Client: The target is a putative pterin-4-alpha-carbinolamine dehydratase from Actinomycetota.

Target sequence: MAWHEEGSALVQDYEFGDFAGAIRFVNEVARLAEAKGHHPDILIHGWNKVRLTLSTHTSGTVTDLDRGLAADIDDL

Starting antibody Fv, numbered sequentially along each chain: VH: EVQLQQPGPVLVKPGASVRMSCKASGYSILSHDMNWVKQSHGKSLEWIGIINPKIGAIKYNQKFKGKATLTVDTSSSTAYMELNSLTSEDSAVYYCTRLFTRYGGTSGMDYWGQGTSVTVSS VL: DVVLTQTPLSLPVNIGDQASISCKSTKSVVFNKGINLLDWYLQKPGQSPQLLIYLASNRYSGVPDRFSGSGSGTDFTLKISRVEAEDLGVYYCFQRYYTPTFGSGTKLEIK

Predicted complex (target, then binder):
């Protein structure tokens, strides 16, 4: 499934076999975000689900930084 | 050569569960996401869900949440799907199929198993 | 939520005819301002589906050049320039921008 726009953000939802899997994924996303200098909102919920929200806070829109981070995350 | 091997037909009773396998060969199962697809007799195809075997991420079609469970055993190069609480509406052919590349979510499903026919009868 | 409507549902042809199959989506399936997340599959009688076209217009490896895909947004077309016996079966469009869904199918069959 592709990332979808909700307002001025790209959003993606994930599910894992357990909480530990969700945490491992979040740590991988954090590593990519730190390397790119661009950080998503990360929500772990329902013990095994993750929602990522990418937006460029300073512009209030989806930018190439958001799309670049989304592409890096899709390569995981 | 890439192959996805699925078991032959199974006959199961209503209320039971079934777990079917999809054994990958000819490539590393870690390098491609695995989809599952239902084909009811005389009906179109339905996408059930996808699992990324490397990171364990799963996405389900909402219609199949609670019905289907996707797992992978990377040491045996085998993906699994379990269907629970079977009814006659679950009688179908179930395919496993892989995505051929992953760049920005742009890949298609290039290799398909031959399908496992599940028949639920009283 | 997304429905893919294929027309026609049945397409009787003679060998050597041109064939054209329409797939219409209730919502745009364009990602990133130009990437159409729509694929085409063929299921020959008694076989598993096989990938023909991905991203609306790209032929998968080994697919004959008589197959071509076109369209964008909500309207997509698969064309076969000269139908051969091996092309007979059911054609499905498939979108993966939203929760992935298959079209209703178009059966290509001999008149």
């Amino acid at each position: 499934m592709a990332w979808h726009e909700e307002g001025s953000a790209l959003v993606q939802d994930y599910e894992f076999g357990d909480f530990a899997g969700a945490i491992r994924f979040v740590n991988e996303v954090a590593r990519l975000a730190e390397a790119k200098g661009h950080h998503p909102d990360i929500l772990i919920h329902g013990w095994n689900k993750v929602r990522l929200t990418l937006s460029t806070h300073t512009s209030g829109t989806v930018t190439d930084l958001d799309r670049g981070l989304a592409a890096d995350i899709d390569d995981l | 050569e890439v192959q996805l091997q699925q078991p032959g037909p199974v006959l199961v009773k209503p209320g039971a569960s079934v777990r079917m396998s999809c054994k990958a060969s000819g490539y590393s199962i870690l390098s491609h996401d695995m989809n599952w697809v239902k084909q009811s007799h005389g009906k179109s195809l339905e996408w059930i869900g996808i699992i990324n075997p490397k990171i364990g991420a799963i996405k389900y079609n909402q219609k199949f949440k609670g019905k289907a469970t996707l797992t992978v055993d990377t040491s045996s190069s085998t993906a699994y799907m379990e269907l629970n609480s079977l009814t006659s509406e679950d009688s179908a052919v179930y395919y496993c199929t892989r995505l051929f590349t992953r760049y920005g979510g742009t890949s298609g499903m290039d290799y398909w198993g031959q399908g496992t026919s599940v028949t639920v009868s009283s | 939520d997304v429905v893919l409507t294929q027309t026609p549902l049945s397409l009787p042809v003679n060998i050597g005819d041109q064939a054209s199959i329409s797939c219409k989506s209730t919502k745009s399936v364009v990602f990133n301002k130009g990437i159409n997340l729509l694929d085409w599959y063929l299921q020959k009688p008694g076989q598993s589906p096989q990938l023909l076209i991905y991203l609306a217009s790209n032929r998968y490896s080994g697919v004959p050049d008589r197959f071509s895909g076109s369209g964008s947004g909500t309207d997509f077309t698969l064309k076969i320039s000269r139908v051969e016996a091996e092309d007979l079966g059911v054609y499905y469009c498939f979108q993966r921008y939203y929760t992935p869904t298959f079209g209703s199918g178009t059966k290509l069959e001999i008149k």

Consultant: All structures and binding outcomes here are a model's predictions, not measurements.

Client: What happens with heavy leucine 99 to isoleucine and light threonine 99 to proline?

Consultant: Heavy Leu99 has no lasting target contact, and light Thr99 only grazes target Met1. The mutant scores below the starting design. Neither new residue engages the target, though light Leu37 now rests against target Ala2. The contacts don't explain the decline.

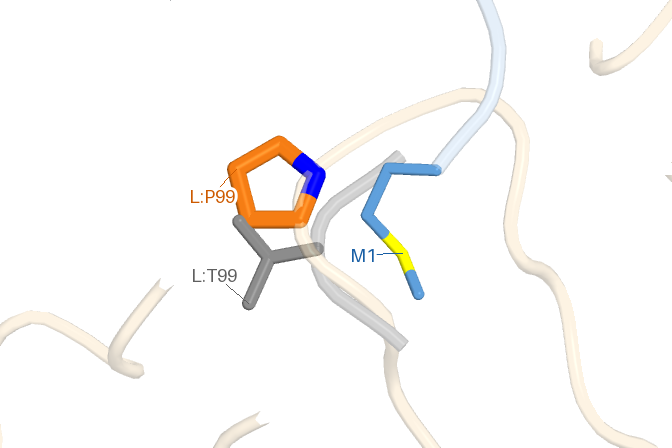
Light threonine 99 to proline near target Met1, with the old side chain gray, the new one orange and the target blue. Each close-up shows one of several predicted models, with close polar atoms joined by dashes; the text counts only contacts that most of the models share.

Client: And heavy asparagine 52 to arginine, glycine 56 to arginine and arginine 102 to lysine?

Consultant: Heavy Asn52 and Arg102 hydrogen-bond to the backbone of target Leu76, while heavy Gly56 skims target Glu15, Phe16 and Gly17. Predicted binding is about the same, so the start remains the incumbent. Heavy Arg52 bonds to the backbone of target Asp74 instead, heavy Arg56 makes little contact and heavy Lys102 disengages. Gains and losses may cancel.

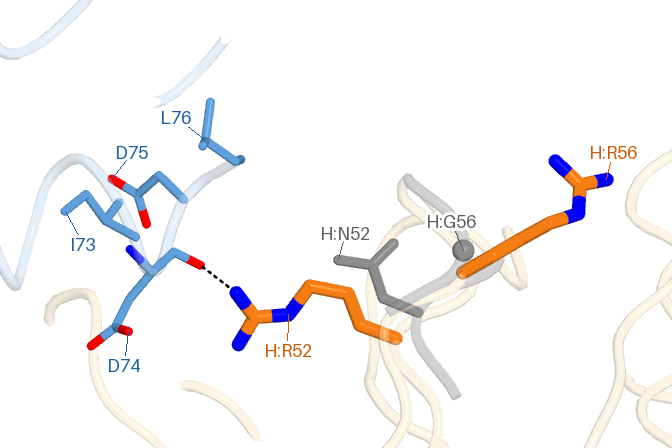
Heavy asparagine 52 to arginine and glycine 56 to arginine, with target Ile73 through Leu76.

Client: What about light leucine 37 to tyrosine?

Consultant: Light Leu37 just brushes target Ala2. The modelled interaction gets weaker, and no reliable pose emerges. The larger ring may not fit there.

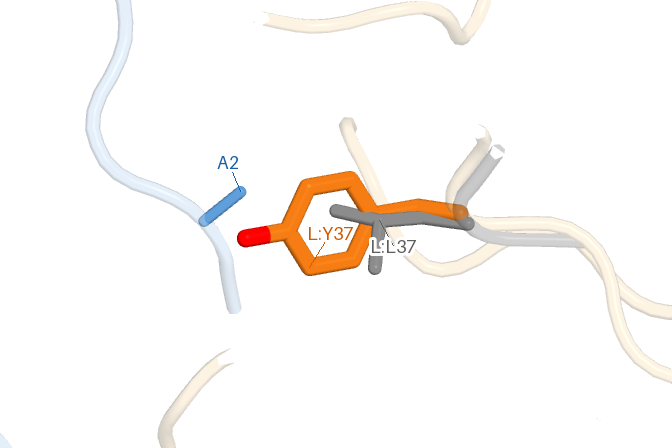
Light leucine 37 to tyrosine beside target Ala2.

Client: How do heavy arginine 102 to lysine and light lysine 33 to arginine fare?

Consultant: Heavy Arg102 bonds to the backbone of target Leu76, and light Lys33 sits near the similarly charged target Arg67. This mutant scores about level with the incumbent and is not kept. Heavy Lys102 only grazes target Asp75. Light Arg33 leans against target Arg67, but the two positive charges remain close.

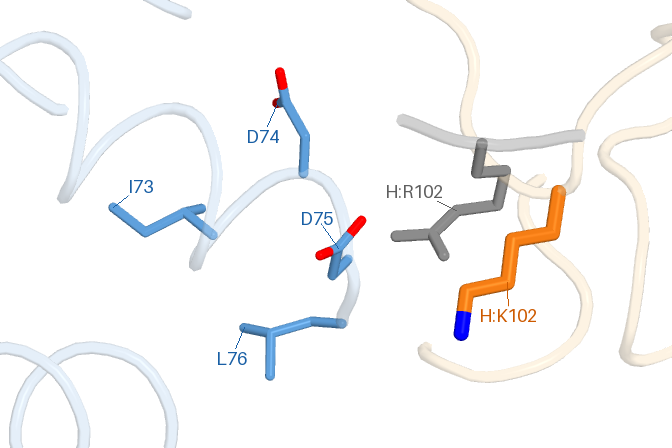
Heavy arginine 102 to lysine, with target Ile73 through Leu76.

Client: Suppose we combine heavy alanine 57 to methionine, light asparagine 32 to glutamate and light proline 100 to leucine?

Consultant: Heavy Ala57 lies against target Phe16, light Asn32 hydrogen-bonds to target Arg67, and light Pro100 contacts target Met1. The mutant is predicted to bind far more weakly and cannot be placed with confidence. Larger side chains may crowd the interface, but no single mutation can be blamed.

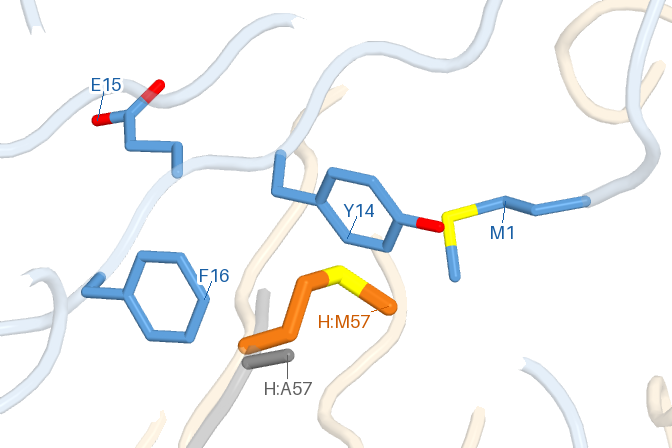
Heavy alanine 57 to methionine near target Tyr14, Glu15 and Phe16.

Client: What of heavy isoleucine 58 to phenylalanine, threonine 101 to asparagine and arginine 102 to lysine?

Consultant: Heavy Ile58 pairs backbone to backbone with target Glu15, heavy Thr101 makes no stable contact, and heavy Arg102 bonds to target Leu76. The mutant outperforms the start in silico and becomes the incumbent.

Heavy Phe58 keeps the backbone bond and adds packing against target Glu15, Phe16 and Gly17. Heavy Lys102 retains the bond to target Leu76, although heavy Asn52 loses its own, and heavy Asn101 stays uninvolved. A broad ring covering more surface is a plausible reason, though its effect is not isolated.

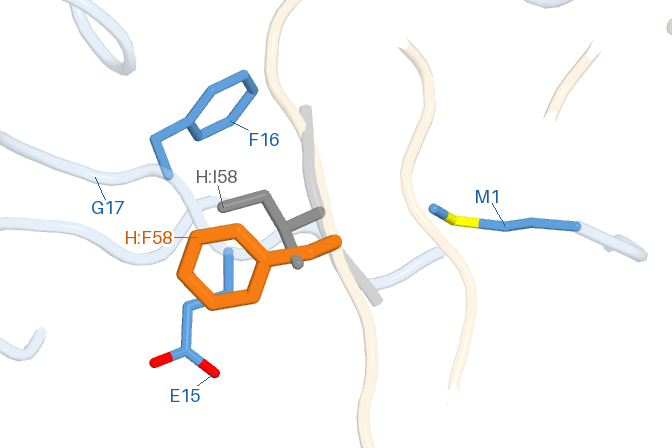
Heavy isoleucine 58 to phenylalanine beside target Glu15, Phe16 and Gly17.

Client: And heavy isoleucine 55 to glutamate?

Consultant: Heavy Ile55 nestles among target Tyr14, Phe25 and Leu76. The mutation is predicted to impair binding severely. Glutamate still reaches the last two, but lies near target Glu28. It probably pays both for bringing a charge into a hydrophobic patch and for approaching another acid.

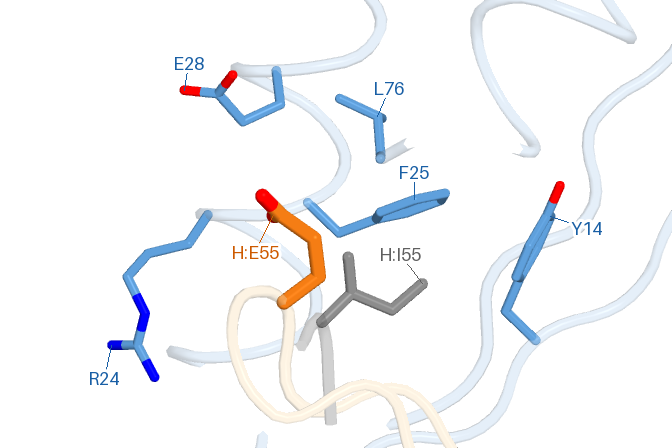
Heavy isoleucine 55 to glutamate among target Tyr14, Phe25, Glu28 and Leu76.

Client: What does heavy phenylalanine 58 to asparagine do?

Consultant: Heavy Phe58 covers target Glu15 through Gly17. The modelled interaction gets much weaker, with no dependable pose. Asparagine could in principle make the same backbone bond, which suggests that a sizeable nonpolar side chain matters here.

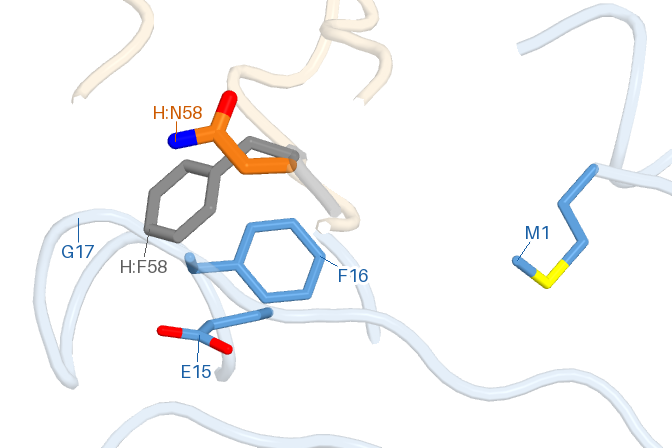
Heavy phenylalanine 58 to asparagine, with target Glu15, Phe16 and Gly17.

Client: How about heavy lysine 102 to phenylalanine, light phenylalanine 31 to tyrosine and light tyrosine 97 to glutamate?

Consultant: Heavy Lys102 bonds to target Leu76, and light Phe31 contacts target Trp3 and Leu10. Light Tyr97 rests on target His4 and bonds to the backbone of target Glu5. The mutant underperforms in silico. Light Tyr31 gains a hydrogen bond to the backbone of target Trp3, but heavy Phe102 and light Glu97 both disengage, and heavy Lys65 loses its salt bridge to target Glu15. Those losses likely outweigh the gain.

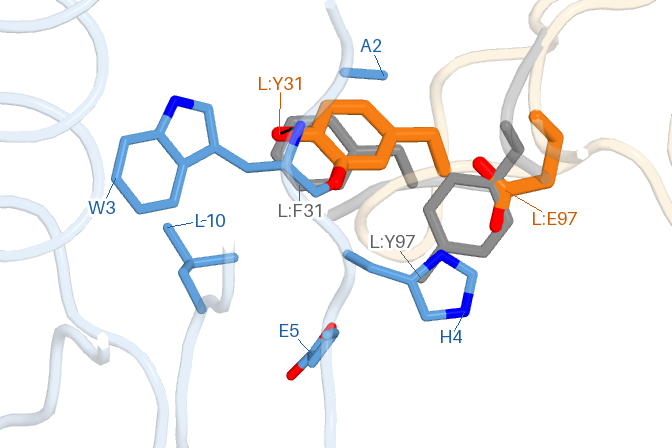
Light phenylalanine 31 to tyrosine and tyrosine 97 to glutamate, with target Ala2 through Glu5 and Leu10.

Client: What follows from heavy tyrosine 103 to isoleucine with light asparagine 32 to serine?

Consultant: Heavy Tyr103 touches target Ala71, while light Asn32 both presses against and hydrogen-bonds to target Arg67. The pair is predicted to improve binding and is carried forward. Light Ser32 keeps the hydrogen bond with a smaller side chain, and heavy Ile103 merely skims target Asp75. These contacts leave the gain unexplained.

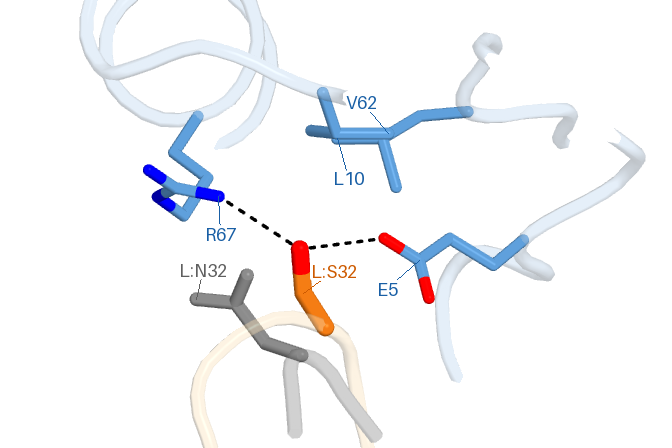
Light asparagine 32 to serine near target Glu5, Leu10, Val62 and Arg67.

Client: And heavy alanine 57 to lysine, heavy isoleucine 103 to aspartate and light tyrosine 97 to tryptophan?

Consultant: Heavy Ala57 meets target Phe16, heavy Ile103 grazes target Asp75, and light Tyr97 holds target His4 and Glu5. The mutant scores far below the incumbent, and its pose is uncertain. Crowding from the larger residues is possible, as is repulsion between the new aspartate and target Asp75.

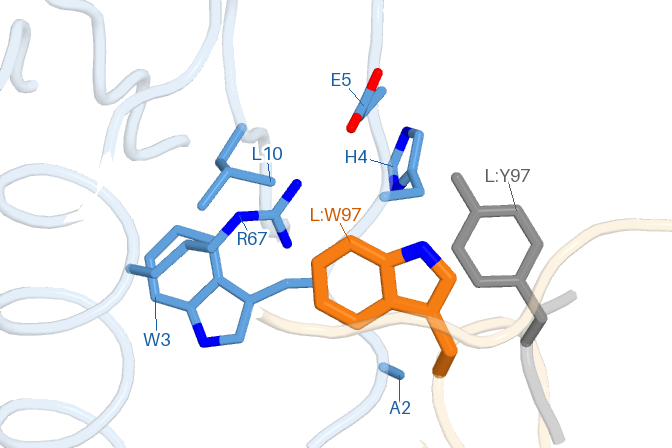
Light tyrosine 97 to tryptophan near target Trp3, His4 and Glu5.

Client: What about heavy phenylalanine 58 to tyrosine, heavy isoleucine 103 to tyrosine and light lysine 33 to glutamate?

Consultant: Heavy Phe58 lies along target Glu15 through Gly17, and heavy Ile103 brushes target Asp75. Light Lys33 forms a salt bridge with target Asp64 while touching target Arg67. The modelled interaction gets weaker. Heavy Tyr58 adds a bond to the backbone of target Phe16 but leaves Gly17, heavy Tyr103 meets target Asp75, and light Glu33 loses contact. The missing salt bridge may contribute, as may reversing a retained mutation.

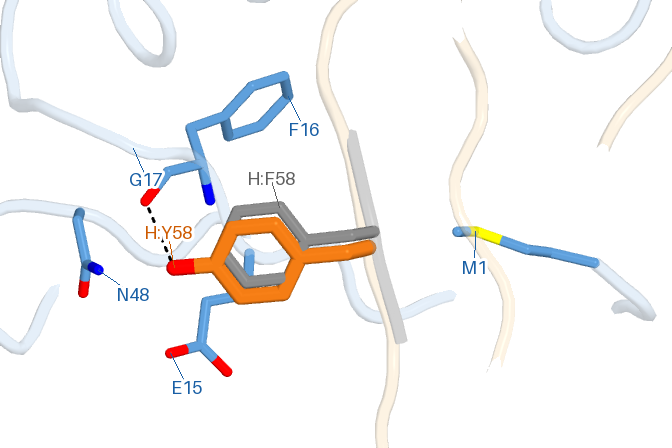
Heavy phenylalanine 58 to tyrosine, with target Glu15, Phe16, Gly17 and Asn48.

Client: How does heavy serine 107 to threonine fare?

Consultant: Heavy Ser107 has no persistent contact with the target. The mutant is predicted to bind much more tightly and becomes the incumbent. Threonine makes no steady contact either, yet heavy Lys54 gains a bond to the backbone of target Asp75, heavy Ile55 meets target Tyr14, and heavy Lys102 meets target Asp74. The effect appears indirect: the branched side chain may steady the third heavy-chain binding loop.

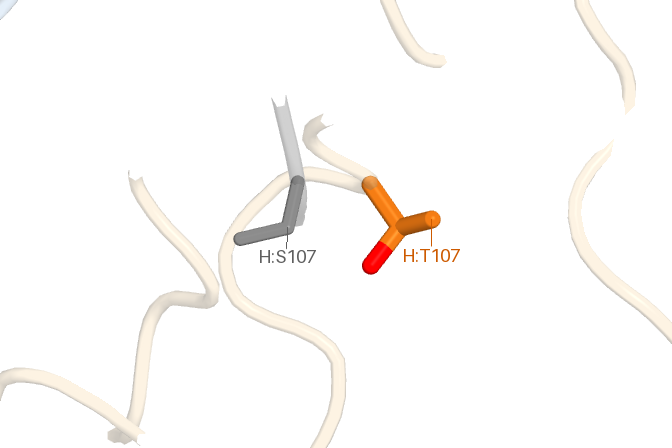
Heavy serine 107 to threonine, with no target residue near enough to draw.

Client: Suppose we take heavy glycine 56 to aspartate, light phenylalanine 31 to isoleucine and light arginine 96 to lysine?

Consultant: Light Phe31 now spans target Trp3, His4, Glu5 and Leu10. Heavy Gly56 skims target Glu15 through Gly17, and light Arg96 grazes target Met1 and Ala2. This mutant underperforms by a wide margin in silico. Heavy Asp56 and light Lys96 remain peripheral, light Ile31 scarcely reaches target Trp3, and heavy Lys102 loses a salt bridge with target Asp75. Removing the ring is a likely contributor.

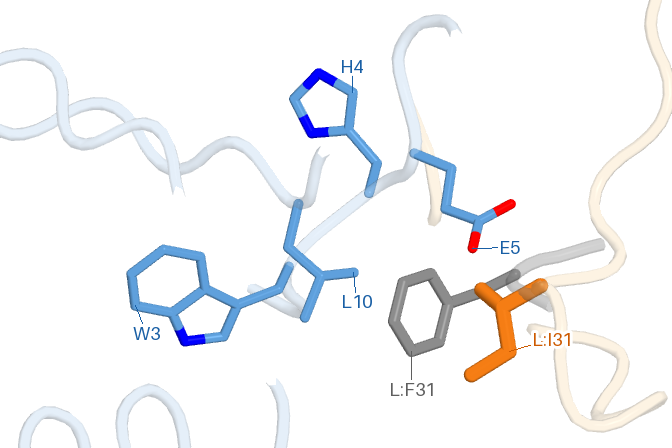
Light phenylalanine 31 to isoleucine, with target Trp3, His4, Glu5 and Leu10.

Client: And light phenylalanine 31 to valine with light threonine 99 to isoleucine?

Consultant: Light Phe31 covers that same patch, and light Thr99 brushes target Met1. The modelled interaction gets far weaker. Light Val31 only grazes target Glu5, light Ile99 has no lasting contact, and the heavy Lys102 salt bridge again disappears. Valine is probably too short to span the patch.

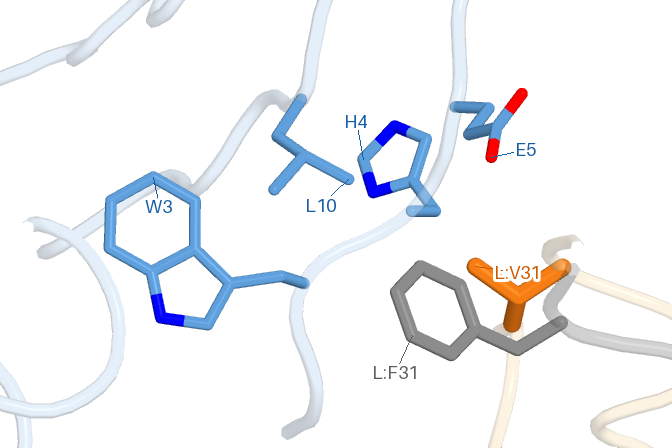
Light phenylalanine 31 to valine near target Trp3, His4, Glu5 and Leu10.

Client: What happens with heavy asparagine 101 to arginine?

Consultant: Heavy Asn101 makes only glancing contact with target Met1 and Asp74. The mutation is predicted to impair binding greatly. Arginine finds no stable partner, while heavy Lys54 and Lys102 lose their bonds to target Asp75. Its bulk or charge may displace the surrounding loop.

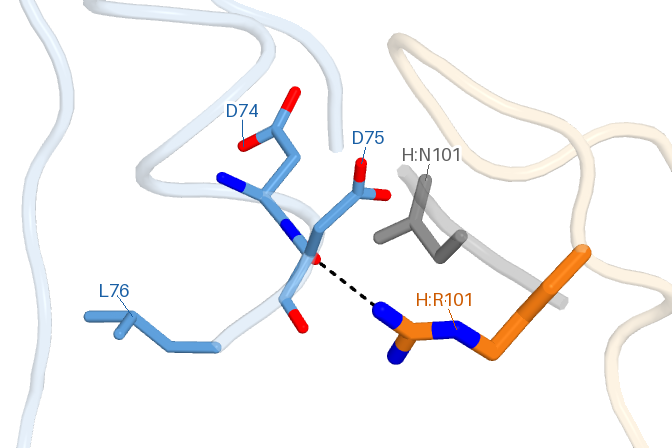
Heavy asparagine 101 to arginine near target Asp74, Asp75 and Leu76, with the old binder overlaid on the new pose.

Client: What about light phenylalanine 31 to leucine?

Consultant: The ring lies across target Trp3, His4, Glu5 and Leu10. The mutant scores below the incumbent. Leucine only brushes the first three, and a salt bridge gained between light Lys33 and target Asp64 does not compensate. Because this mutation stands alone, it suggests that hydrophobicity is not enough and the ring's broad, flat shape matters.

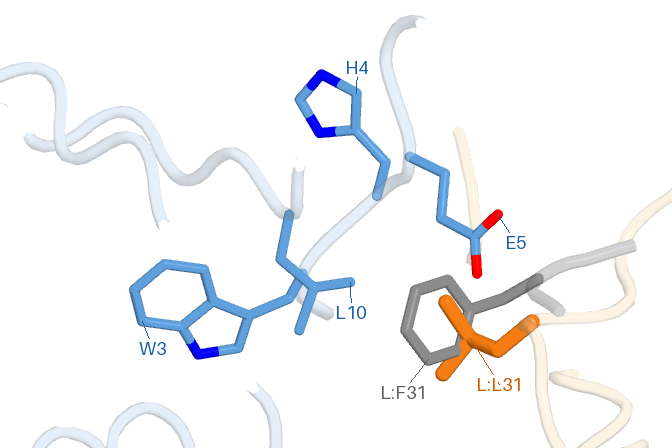
Light phenylalanine 31 to leucine beside target Trp3, His4, Glu5 and Leu10.

Client: Which design comes out best overall?

Consultant: The one carrying heavy Phe58, Asn101, Lys102, Ile103 and Thr107 with light Ser32. It has a confidently modelled interface and is predicted to bind far more tightly than the start.

Its sequence: VH: EVQLQQPGPVLVKPGASVRMSCKASGYSILSHDMNWVKQSHGKSLEWIGIINPKIGAFKYNQKFKGKATLTVDTSSSTAYMELNSLTSEDSAVYYCTRLFNKIGGTTGMDYWGQGTSVTVSS VL: DVVLTQTPLSLPVNIGDQASISCKSTKSVVFSKGINLLDWYLQKPGQSPQLLIYLASNRYSGVPDRFSGSGSGTDFTLKISRVEAEDLGVYYCFQRYYTPTFGSGTKLEIK

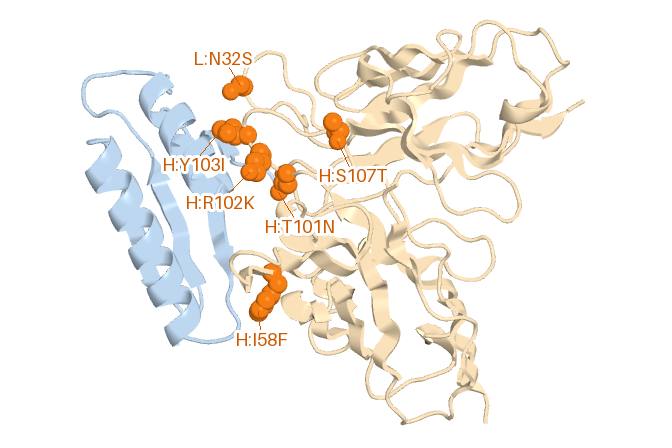
The whole final complex, with the target pale blue, the binder pale orange and side chains that differ from the start as orange spheres.

Client: So what does this target want from a binder?

Consultant: The predictions favor nonpolar packing in two areas. In one, heavy Ile55 meets target Tyr14, Phe25 and Leu76, a small heavy Ala57 sits against target Phe16, and heavy Phe58 covers target Glu15 through Gly17 while pairing with the backbone. In the other, the aromatic light Phe31 and Tyr97 cover target Trp3 through Glu5, with light Ser32 hydrogen-bonding to that glutamate.

Lysines supply polar links: heavy Lys54 and Lys102 to target Asp75, and heavy Lys59 to target Gln12 and Asp13. Heavy Ile103 settles against target Trp3, Ala70 and Ala71, and threonine is favored at heavy 107, apparently as indirect support.

The predictions argue against an acid at heavy 55, a small polar residue at heavy 58, arginine at heavy 101 and aliphatic replacements for light Phe31. Extra bulk also looks unfavorable at light 37 and, less certainly, at heavy 57, where it appears only alongside other mutations.